Editing an antibody against recombination protein NinB

On recombination protein NinB from Betaproteobacteria, our antibody Fv covers a patch of helices and loops where tryptophans sit beside acidic glutamates. Every structure and binding effect described here is computed rather than measured.

Target sequence: MTAVTQTLFREFVIRTPDTAKGLVAYLKQHVGPAVQRGRPLRVIVTEEETRRTNEQNRFFHGPVLDAIAEQAWWGGKQYPKEFWKEYFRRRYLLKDEYQTPDGEIVQTYWSTADLSSGRFSAFLNQVQAEAASEWGVEFQ

Starting antibody: VH: EVQLQQSGAELVKPGASVKLSCTASGFTITDGMSHWVKQRPEQGLEWIGRINAVNGRTKYDPKFQGKATITADTSSNSAYLQLSSLTSEDTAVYYCSRLGPGSGRDYWGQGTLVTVSA VL: DIQMTQSPSSLSASLGGKVTITCKASQDVLNFFAWYQHKPGKGPRLLIHYATNLQPGIPSRFSGSGSGRDYSFSISNLEPEDIATYYCLQSKDGLTFGGGTKLEIK

Predicted structure:
């Protein structure tokens, strides 16, 4: 029995078509041996922006909202994660505002899934700062 | 109407202690944190520290560690600042505040003058 | 510990004029930054929060700008009630007030 200690993990960021040559060379070198060992390579191709926003979205819905729901008291009570999610969306993620013919104001808000990485980073900073300063929430 | 009402002026001797009070109306002190800010004559504003009235946790500026003690009493909707081992450097106006520089929910008391004089 | 350098320490300006006050933080404060007005005998009043957001009821002749370490505050169309001391505040890590700017109207 030979213990294969090569756990292949390599990440490429393809910023120009020319940088893809490194990825092709890497695959040519490693695919054959990986198949031969019975440990096929998994290749995930996604936009760099999408990967980063998915990570940001998990961070928001997990640790950030968990900390706020657990630690923040408002009006002598705590609120669940879904309350805080909607509260911060309405505060920071205004998308469009319309006025009906009857004079009512209708506002729409971005889903966090639709934010660019830069907008998500700003949103996360706003949420954490407000939670810390307003309710004393600590983030780790 | 939101209001933070502070206790009256104090005249105290060096080496003594003083305890200032701040009572909220129109909101509960559990709705955020209570802060204390110092202003010496002809000087700027200095943050002393804050308390989370729900869990009693405090944070102080290093300059005031050991000098100031901040407490809260949710039943009276009040926060307190105790200053110990008073010197002439402690002569100042002391403000309590519900500071909200991130959200804009910001309220201040009228200030309490503490005069330390032999 | 974040240091705040506020400039100038005092200003004199004419009614109807414009003034600008600046603050520089010792590190990036990510727009967790506010401007306060303070008049003798009263508690400080928040004018602008999160660097640029005007408080409800504050006239639009007050404005804030900046990012990173460098922040500015302006008052246009100066009125007599604008005589006060103005402070910046960072809230990213602890709280630090600037040294203040005393505004007089000549």
């Amino acid at each position: 029995m030979t213990a294969v200690t090569q756990t292949l993990f390599r990440e490429f960021v393809i910023r120009t078509p020319d940088t893809a040559k490194g990825l092709v060379a890497y695959l040519k070198q490693h695919v054959g041996p990986a198949v031969q060992r019975g440990r096929p390579l998994r290749v995930i191709v996604t936009e760099e922006e999408t990967r980063r926003t998915n990570e940001q979205n998990r961070f928001f819905h997990g640790p950030v909202l968990d900390a706020i729901a657990e630690q923040a008291w408002w009006g002598g009570k705590q609120y669940p994660k879904e309350f805080w999610k909607e509260y911060f969306r309405r505060r920071y993620l205004l998308k469009d505002e319309y006025q009906t013919p009857d004079g009512e104001i209708v506002q729409t808000y971005w889903s966090t899934a639709d934010l660019s990485s830069g907008r998500f980073s700003a949103f996360l900073n706003q949420v954490q700062a407000e939670a810390a300063s307003e309710w004393g929430v600590e983030f780790q | 109407e939101v209001q933070l009402q502070q206790s009256g002026a104090e005249l105290v001797k060096p080496g003594a202690s003083v305890k200032l009070s701040c009572t909220a109306s129109g909101f509960t002190i559990t709705d955020g944190m209570s802060h204390w800010v110092k202003q010496r004559p002809e000087q700027g504003l200095e943050w002393i520290g804050r308390i989370n009235a729900v869990n009693g946790r405090t944070k102080y500026d290093p300059k005031f560690q050991g000098k100031a003690t901040i407490t809260a009493d949710t039943s009276s909707n009040s926060a307190y600042l105790q200053l110990s081992s008073l010197t002439s450097e402690d002569t100042a106006v002391y403000y309590c505040s519900r500071l909200g520089p991130g959200s804009g929910r910001d309220y201040w008391g009228q200030g309490t003058l503490v005069t330390v004089s032999a | 510990d974040i240091q705040m350098t506020q400039s100038p320490s005092s200003l004199s300006a004419s009614l109807g004029g414009k003034v600008t006050i600046t603050c520089k933080a010792s590190q990036d404060v990510l727009n967790f930054f506010a401007w306060y007005q303070h008049k003798p005998g009263k508690g400080p009043r928040l004018l602008i929060h999160y660097a640029t957001n005007l408080q409800p009821g504050i006239p639009s002749r007050f404005s804030g700008s900046g990012s990173g370490r460098d922040y500015s505050f302006s008052i246009s169309n100066l009125e007599p009630e604008d005589i006060a001391t103005y402070y910046c505040l960072q809230s990213k890590d602890g709280l630090t007030f600037g040294g203040g700017t005393k505004l007089e109207i000549k």

H: and L: mark the antibody's heavy and light chains, while target residues have no prefix. Numbering is sequential along each chain.

Initially, H:D31 and H:V54 rest on W74 and W73, H:R57 pairs with E138, and CDR-H3 gathers around E134. L:F32 and L:Y50 lie against the helix carrying A129 and Q126. Each mutant is made from the current lead, the best design so far.

1. Q: How does the L:F32L mutant fare against the starting design? A: It is predicted to fare better. In CDR-L1, phenylalanine touches A129, whereas leucine covers both A129 and E130. The L:L30 backbone gains a hydrogen bond to Q126, L:Y50 meets Y92 and H:R57 settles against E138, though H:S103 stops packing against E134. The smaller nonpolar side chain may seat the loop more snugly on the helix. This becomes the current lead.

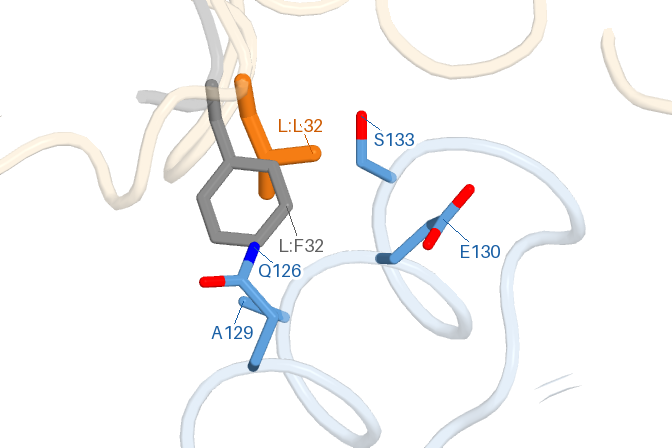
L:F32L near Q126, A129, E130 and S133, with the old binder overlaid on the new pose, the old side chain gray, the new one orange and target residues blue. Here and below, any dashes link polar atoms that lie close in one sampled model; the discussion ignores those that don't recur across predictions.

2. Q: What does L:L30Y do to affinity? A: It reduces predicted affinity. This CDR-L1 leucine lies against N125 and Q126. Tyrosine keeps the backbone bond to Q126, shifts its packing to A122 and N125, and hydrogen bonds to N125. However, L:L32 loses E130 and L:S91 loses both hydrogen bonds to S133, suggesting that the ring fits at its neighbors' expense. The edit is dropped.

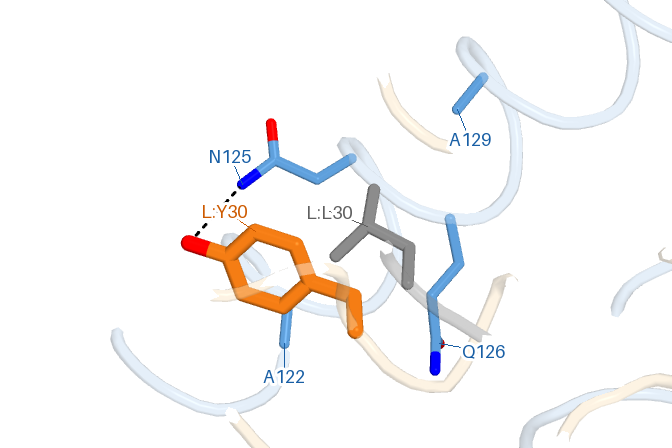
L:L30Y beside A122, N125, Q126 and A129.

3. Q: Which way does binding move with H:R57H and L:L32N? A: Downward, in the prediction. In CDR-H2, histidine replaces arginine's packing and salt bridge at E138 with a hydrogen bond. The polar asparagine keeps A129 but loses E130, and the light chain's bonds to Q126 and S133 disappear. H:M33 and H:S103 gain contacts, apparently too little to compensate. Either edit could be responsible, and neither is kept.

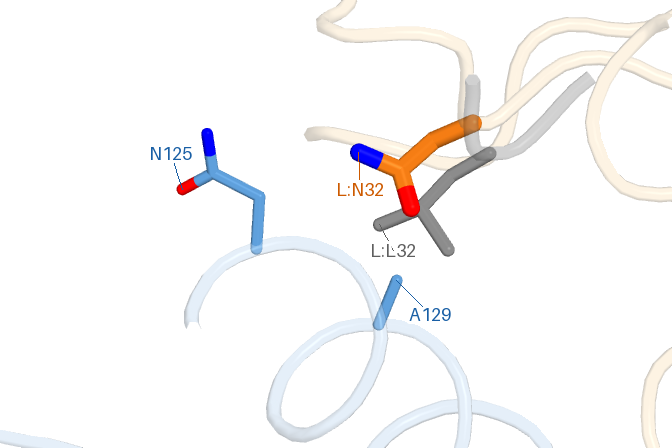
L:L32N with N125 and A129, the old binder overlaid on the new pose.

4. Q: Would the antibody bind better or worse after L:L32Y? A: Worse, according to the model. Tyrosine retains A129 and hydrogen bonds to the Q126 backbone, but gives up E130. L:L30 loses its N125 contact and Q126 bond, and L:Y50 leaves Y92. An aromatic ring may be too bulky for the arrangement leucine allows. The current lead stands.

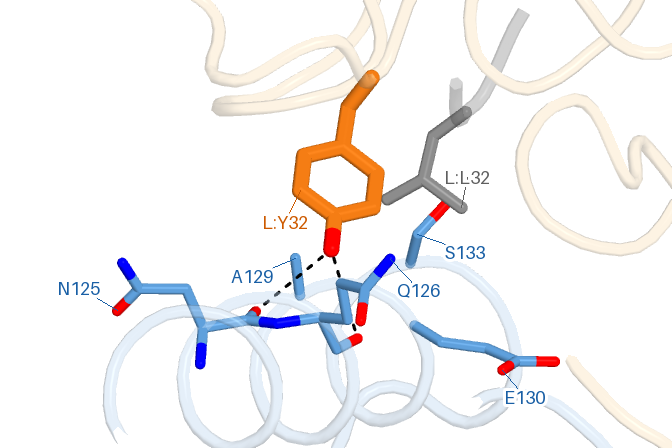
L:L32Y among N125, Q126, A129, E130 and S133.

5. Q: Do H:R105K and L:Y50V improve binding? A: No, they are predicted to be roughly neutral. Lysine preserves arginine's charge and W74 contact in CDR-H3, while valine in CDR-L2 touches R91 instead of tyrosine's Y92. H:S103 gains contacts with W74 and E134, and L:S91 loses its side-chain bond to S133. These trades may cancel out. Neither edit is carried forward.

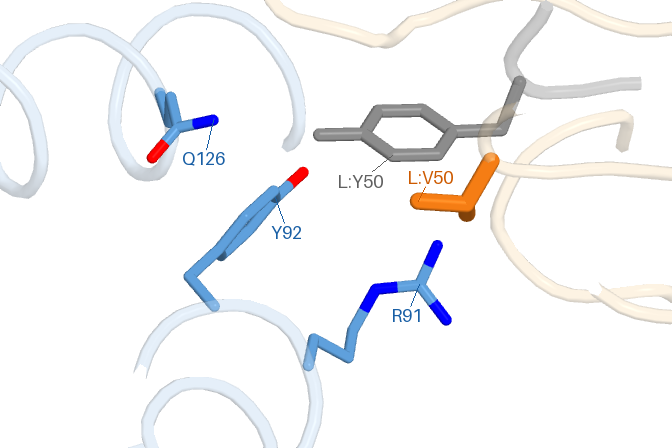
L:Y50V near R91, Y92 and Q126.

6. Q: How does the mutant with H:I29T and L:S91K compare with the current lead? A: It is predicted to fare better. In CDR-L3, lysine keeps serine's backbone bond to S133 and exchanges the side-chain bond for a salt bridge with E134, plausibly suiting this acidic patch. Neither residue at H:29, in CDR-H1, makes steady contact here. The pose also shifts: H:P101 meets W74 and W135, while H:D31 leaves W74, and H:G102 and H:S103 lose bonds to R91 and E134, respectively. Neither edit can take sole credit, and both enter the current lead.

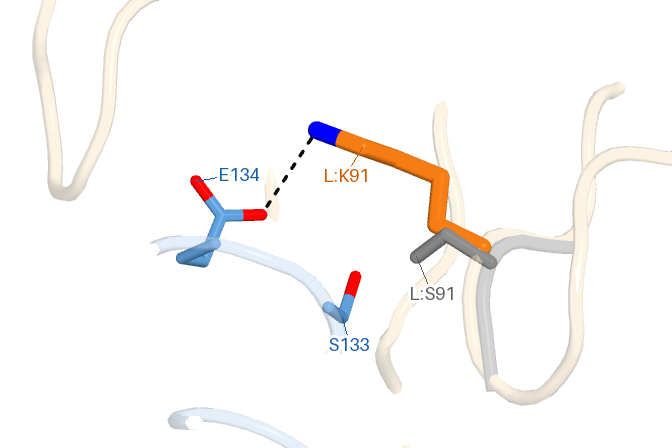
L:S91K beside S133 and E134.

7. Q: What do H:P101V and L:L32I do to affinity? A: They lower the computed affinity. The CDR-H3 proline nestles against W74, E134 and W135, whereas valine only grazes W74. Isoleucine, branching closer to the backbone than leucine, holds A129 but misses E130. Shape seems to matter beyond hydrophobicity, although the two effects cannot be separated. Both edits are discarded.

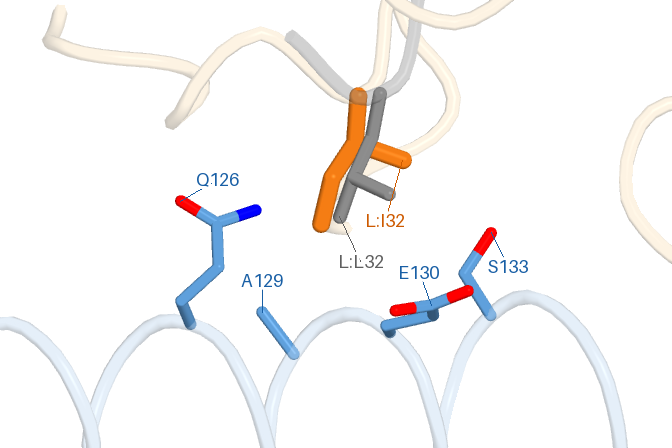
L:L32I with Q126, A129, E130 and S133.

8. Q: In which direction does H:G102L move binding? A: Neither, as modelled. Glycine in CDR-H3 offers a backbone hydrogen bond to E134. Leucine keeps it and adds packing against W74, Y87 and W135. The contacts do not explain why covering these aromatic residues brings no gain. Glycine stays.

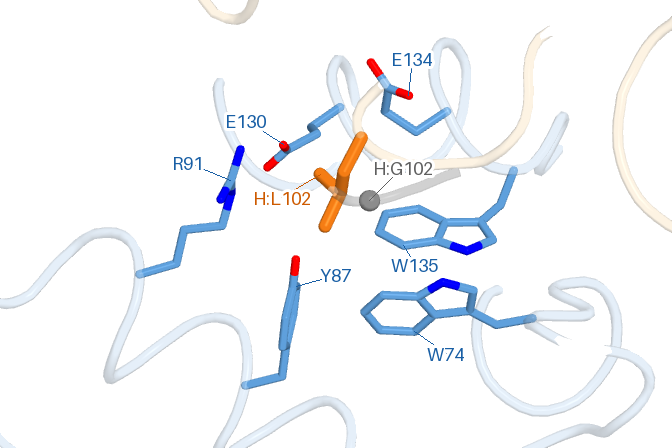
H:G102L among W74, Y87, R91, E130, E134 and W135.

9. Q: Would binding be better or worse after H:T30S and L:L32E? A: Far worse, the model predicts. Threonine and serine at H:30 both merely brush W73 and G76. Glutamate still covers A129 and E130 and adds a bond to S133, but puts negative charge beside E130 and E134. L:L30 also loses its hold on Q126. Repulsion is a plausible cause, though this pair does not isolate it. Neither edit survives.

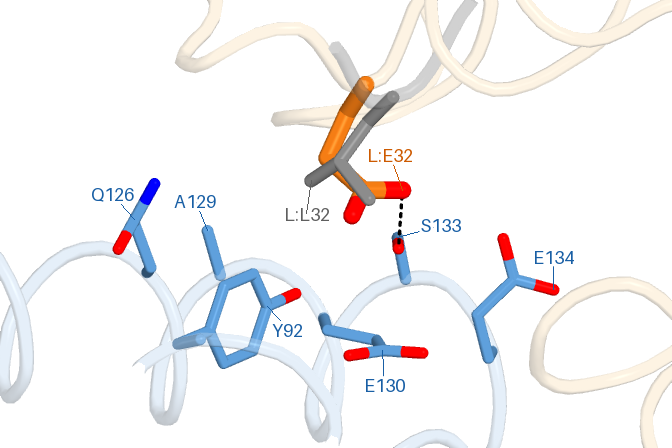
L:L32E near Y92, Q126, A129, E130, S133 and E134.

10. Q: Do H:L99H and H:G100K improve binding? A: Yes, in the prediction. Direct contacts from these CDR-H3 positions do not explain it: neither residue at H:99 steadily touches the target, and lysine, like glycine, only skims E134. Elsewhere, H:D31 gains packing against W73 and W74, so the effect may be indirect, perhaps through loop shape. Both edits join the current lead.

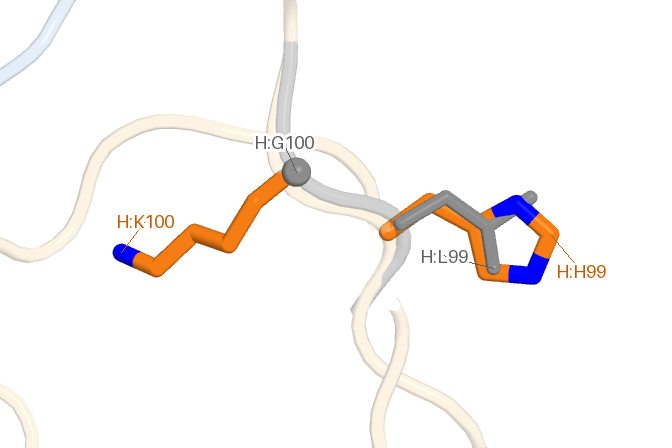
H:L99H and H:G100K, with no target residue near enough to be drawn.

11. Q: How does L:K91R fare against the current lead? A: About equally, by computation. Arginine keeps the backbone bond to S133 but loses lysine's salt bridge with E134. That particular bridge therefore seems dispensable, perhaps because a positive charge remains near the acidic surface. Lysine is retained.

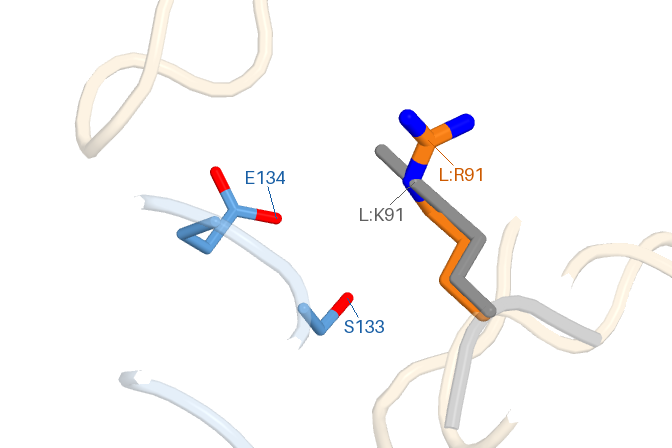
L:K91R beside S133 and E134.

12. Q: What happens to affinity with H:T29Q and L:L32Y? A: Predicted affinity falls sharply. H:T29 by now rests on G75 and G76, and glutamine keeps only G75. Tyrosine retains leucine's contacts, adds S133 and bonds to Y92. Yet L:L30 loses its bond to Q126, L:Y50 its bond to Y92 and L:K91 its bridge to E134, while H:N52 and H:H99 gain contacts. As in mutant 4, the ring may disturb its neighbors, though glutamine could share the blame. The current lead is unchanged.

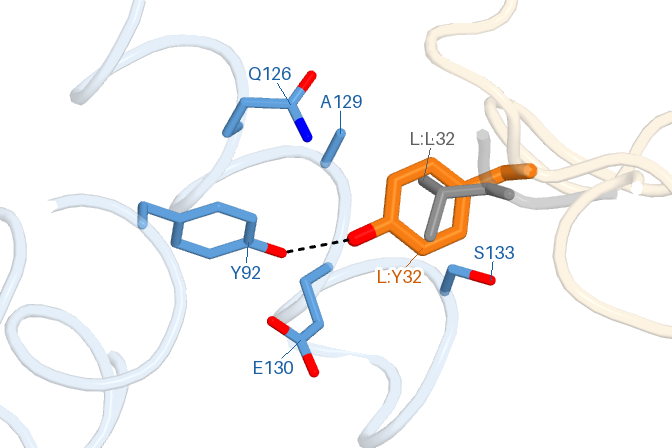
L:L32Y among Y92, Q126, A129, E130 and S133.

13. Q: Which way do H:V54F and L:K91L take binding? A: Downward, as modelled. In CDR-H2, phenylalanine keeps valine's W73 contact and reaches G76, while H:D31 loses its contacts with both. Leucine retains the backbone bond to S133 but has no charge to offer E134. H:N52 and H:H99 again gain contacts. Crowding, lost charge or both could explain the decline. Both edits are dropped.

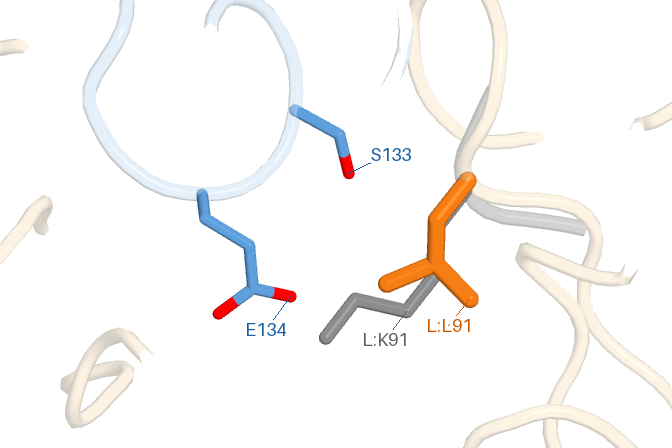
L:K91L next to S133 and E134.

14. Q: Would the antibody bind better or worse after H:K100I and H:G102S? A: Neither, as binding is expected to be similar. Isoleucine, like lysine, hardly meets E134. Serine keeps glycine's backbone bond to E134, touches W74 and W135, and hydrogen bonds to Y87. Unless the edits offset each other, neither charge at H:100 nor extra contact at H:102 matters much. Neither is adopted.

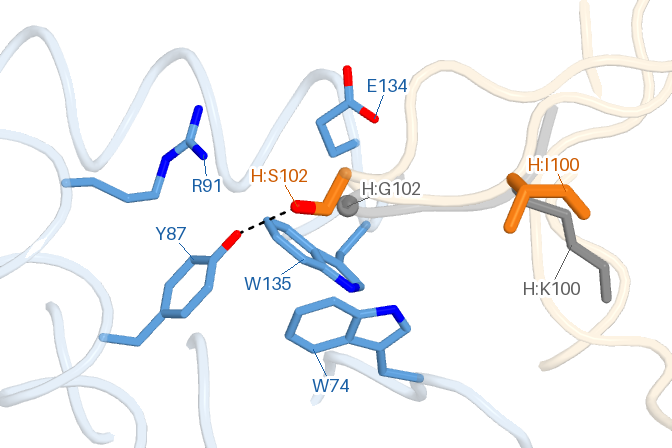
H:K100I and H:G102S with W74, Y87, R91, E134 and W135.

The best design is mutant 10, which carries L:F32L, H:I29T, L:S91K, H:L99H and H:G100K. It is predicted to bind far better than the start, and its interface is modelled with confidence.

Final antibody: VH: EVQLQQSGAELVKPGASVKLSCTASGFTTTDGMSHWVKQRPEQGLEWIGRINAVNGRTKYDPKFQGKATITADTSSNSAYLQLSSLTSEDTAVYYCSRHKPGSGRDYWGQGTLVTVSA VL: DIQMTQSPSSLSASLGGKVTITCKASQDVLNLFAWYQHKPGKGPRLLIHYATNLQPGIPSRFSGSGSGRDYSFSISNLEPEDIATYYCLQKKDGLTFGGGTKLEIK

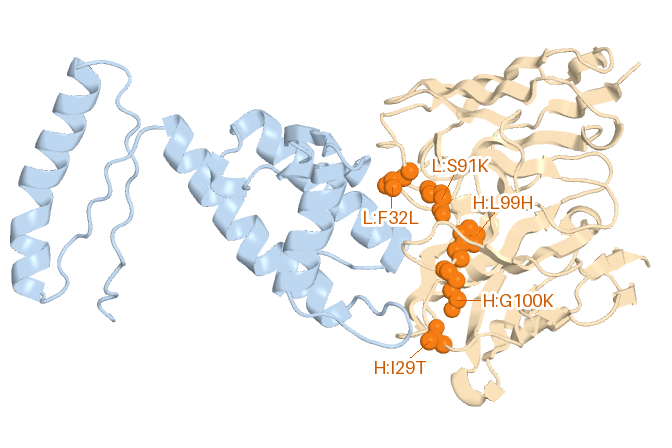
The whole final complex, with the target pale blue, the binder pale orange and side chains that differ from the start as orange spheres.

So what does NinB want from a binder? Along the helix, the predictions favor leucine at L:32 against A129 and E130, leucine at L:30 with its backbone bonded to Q126, and probably a positive side chain at L:91 near E134. Around the tryptophans, the favored design has proline at H:101 against W74 and W135, with compact H:T29, H:D31 and H:V54 along the loop from W73 to G76. H:R57 supplies a positive partner for E138. Support for these heavy-chain choices comes only from contacts and paired edits.

Positions H:100, H:102, H:105 and L:50 appear more tolerant. The predictions argue against aromatic or acidic residues at L:32, and against bulky replacements that win contacts of their own while costing their neighbors hydrogen bonds.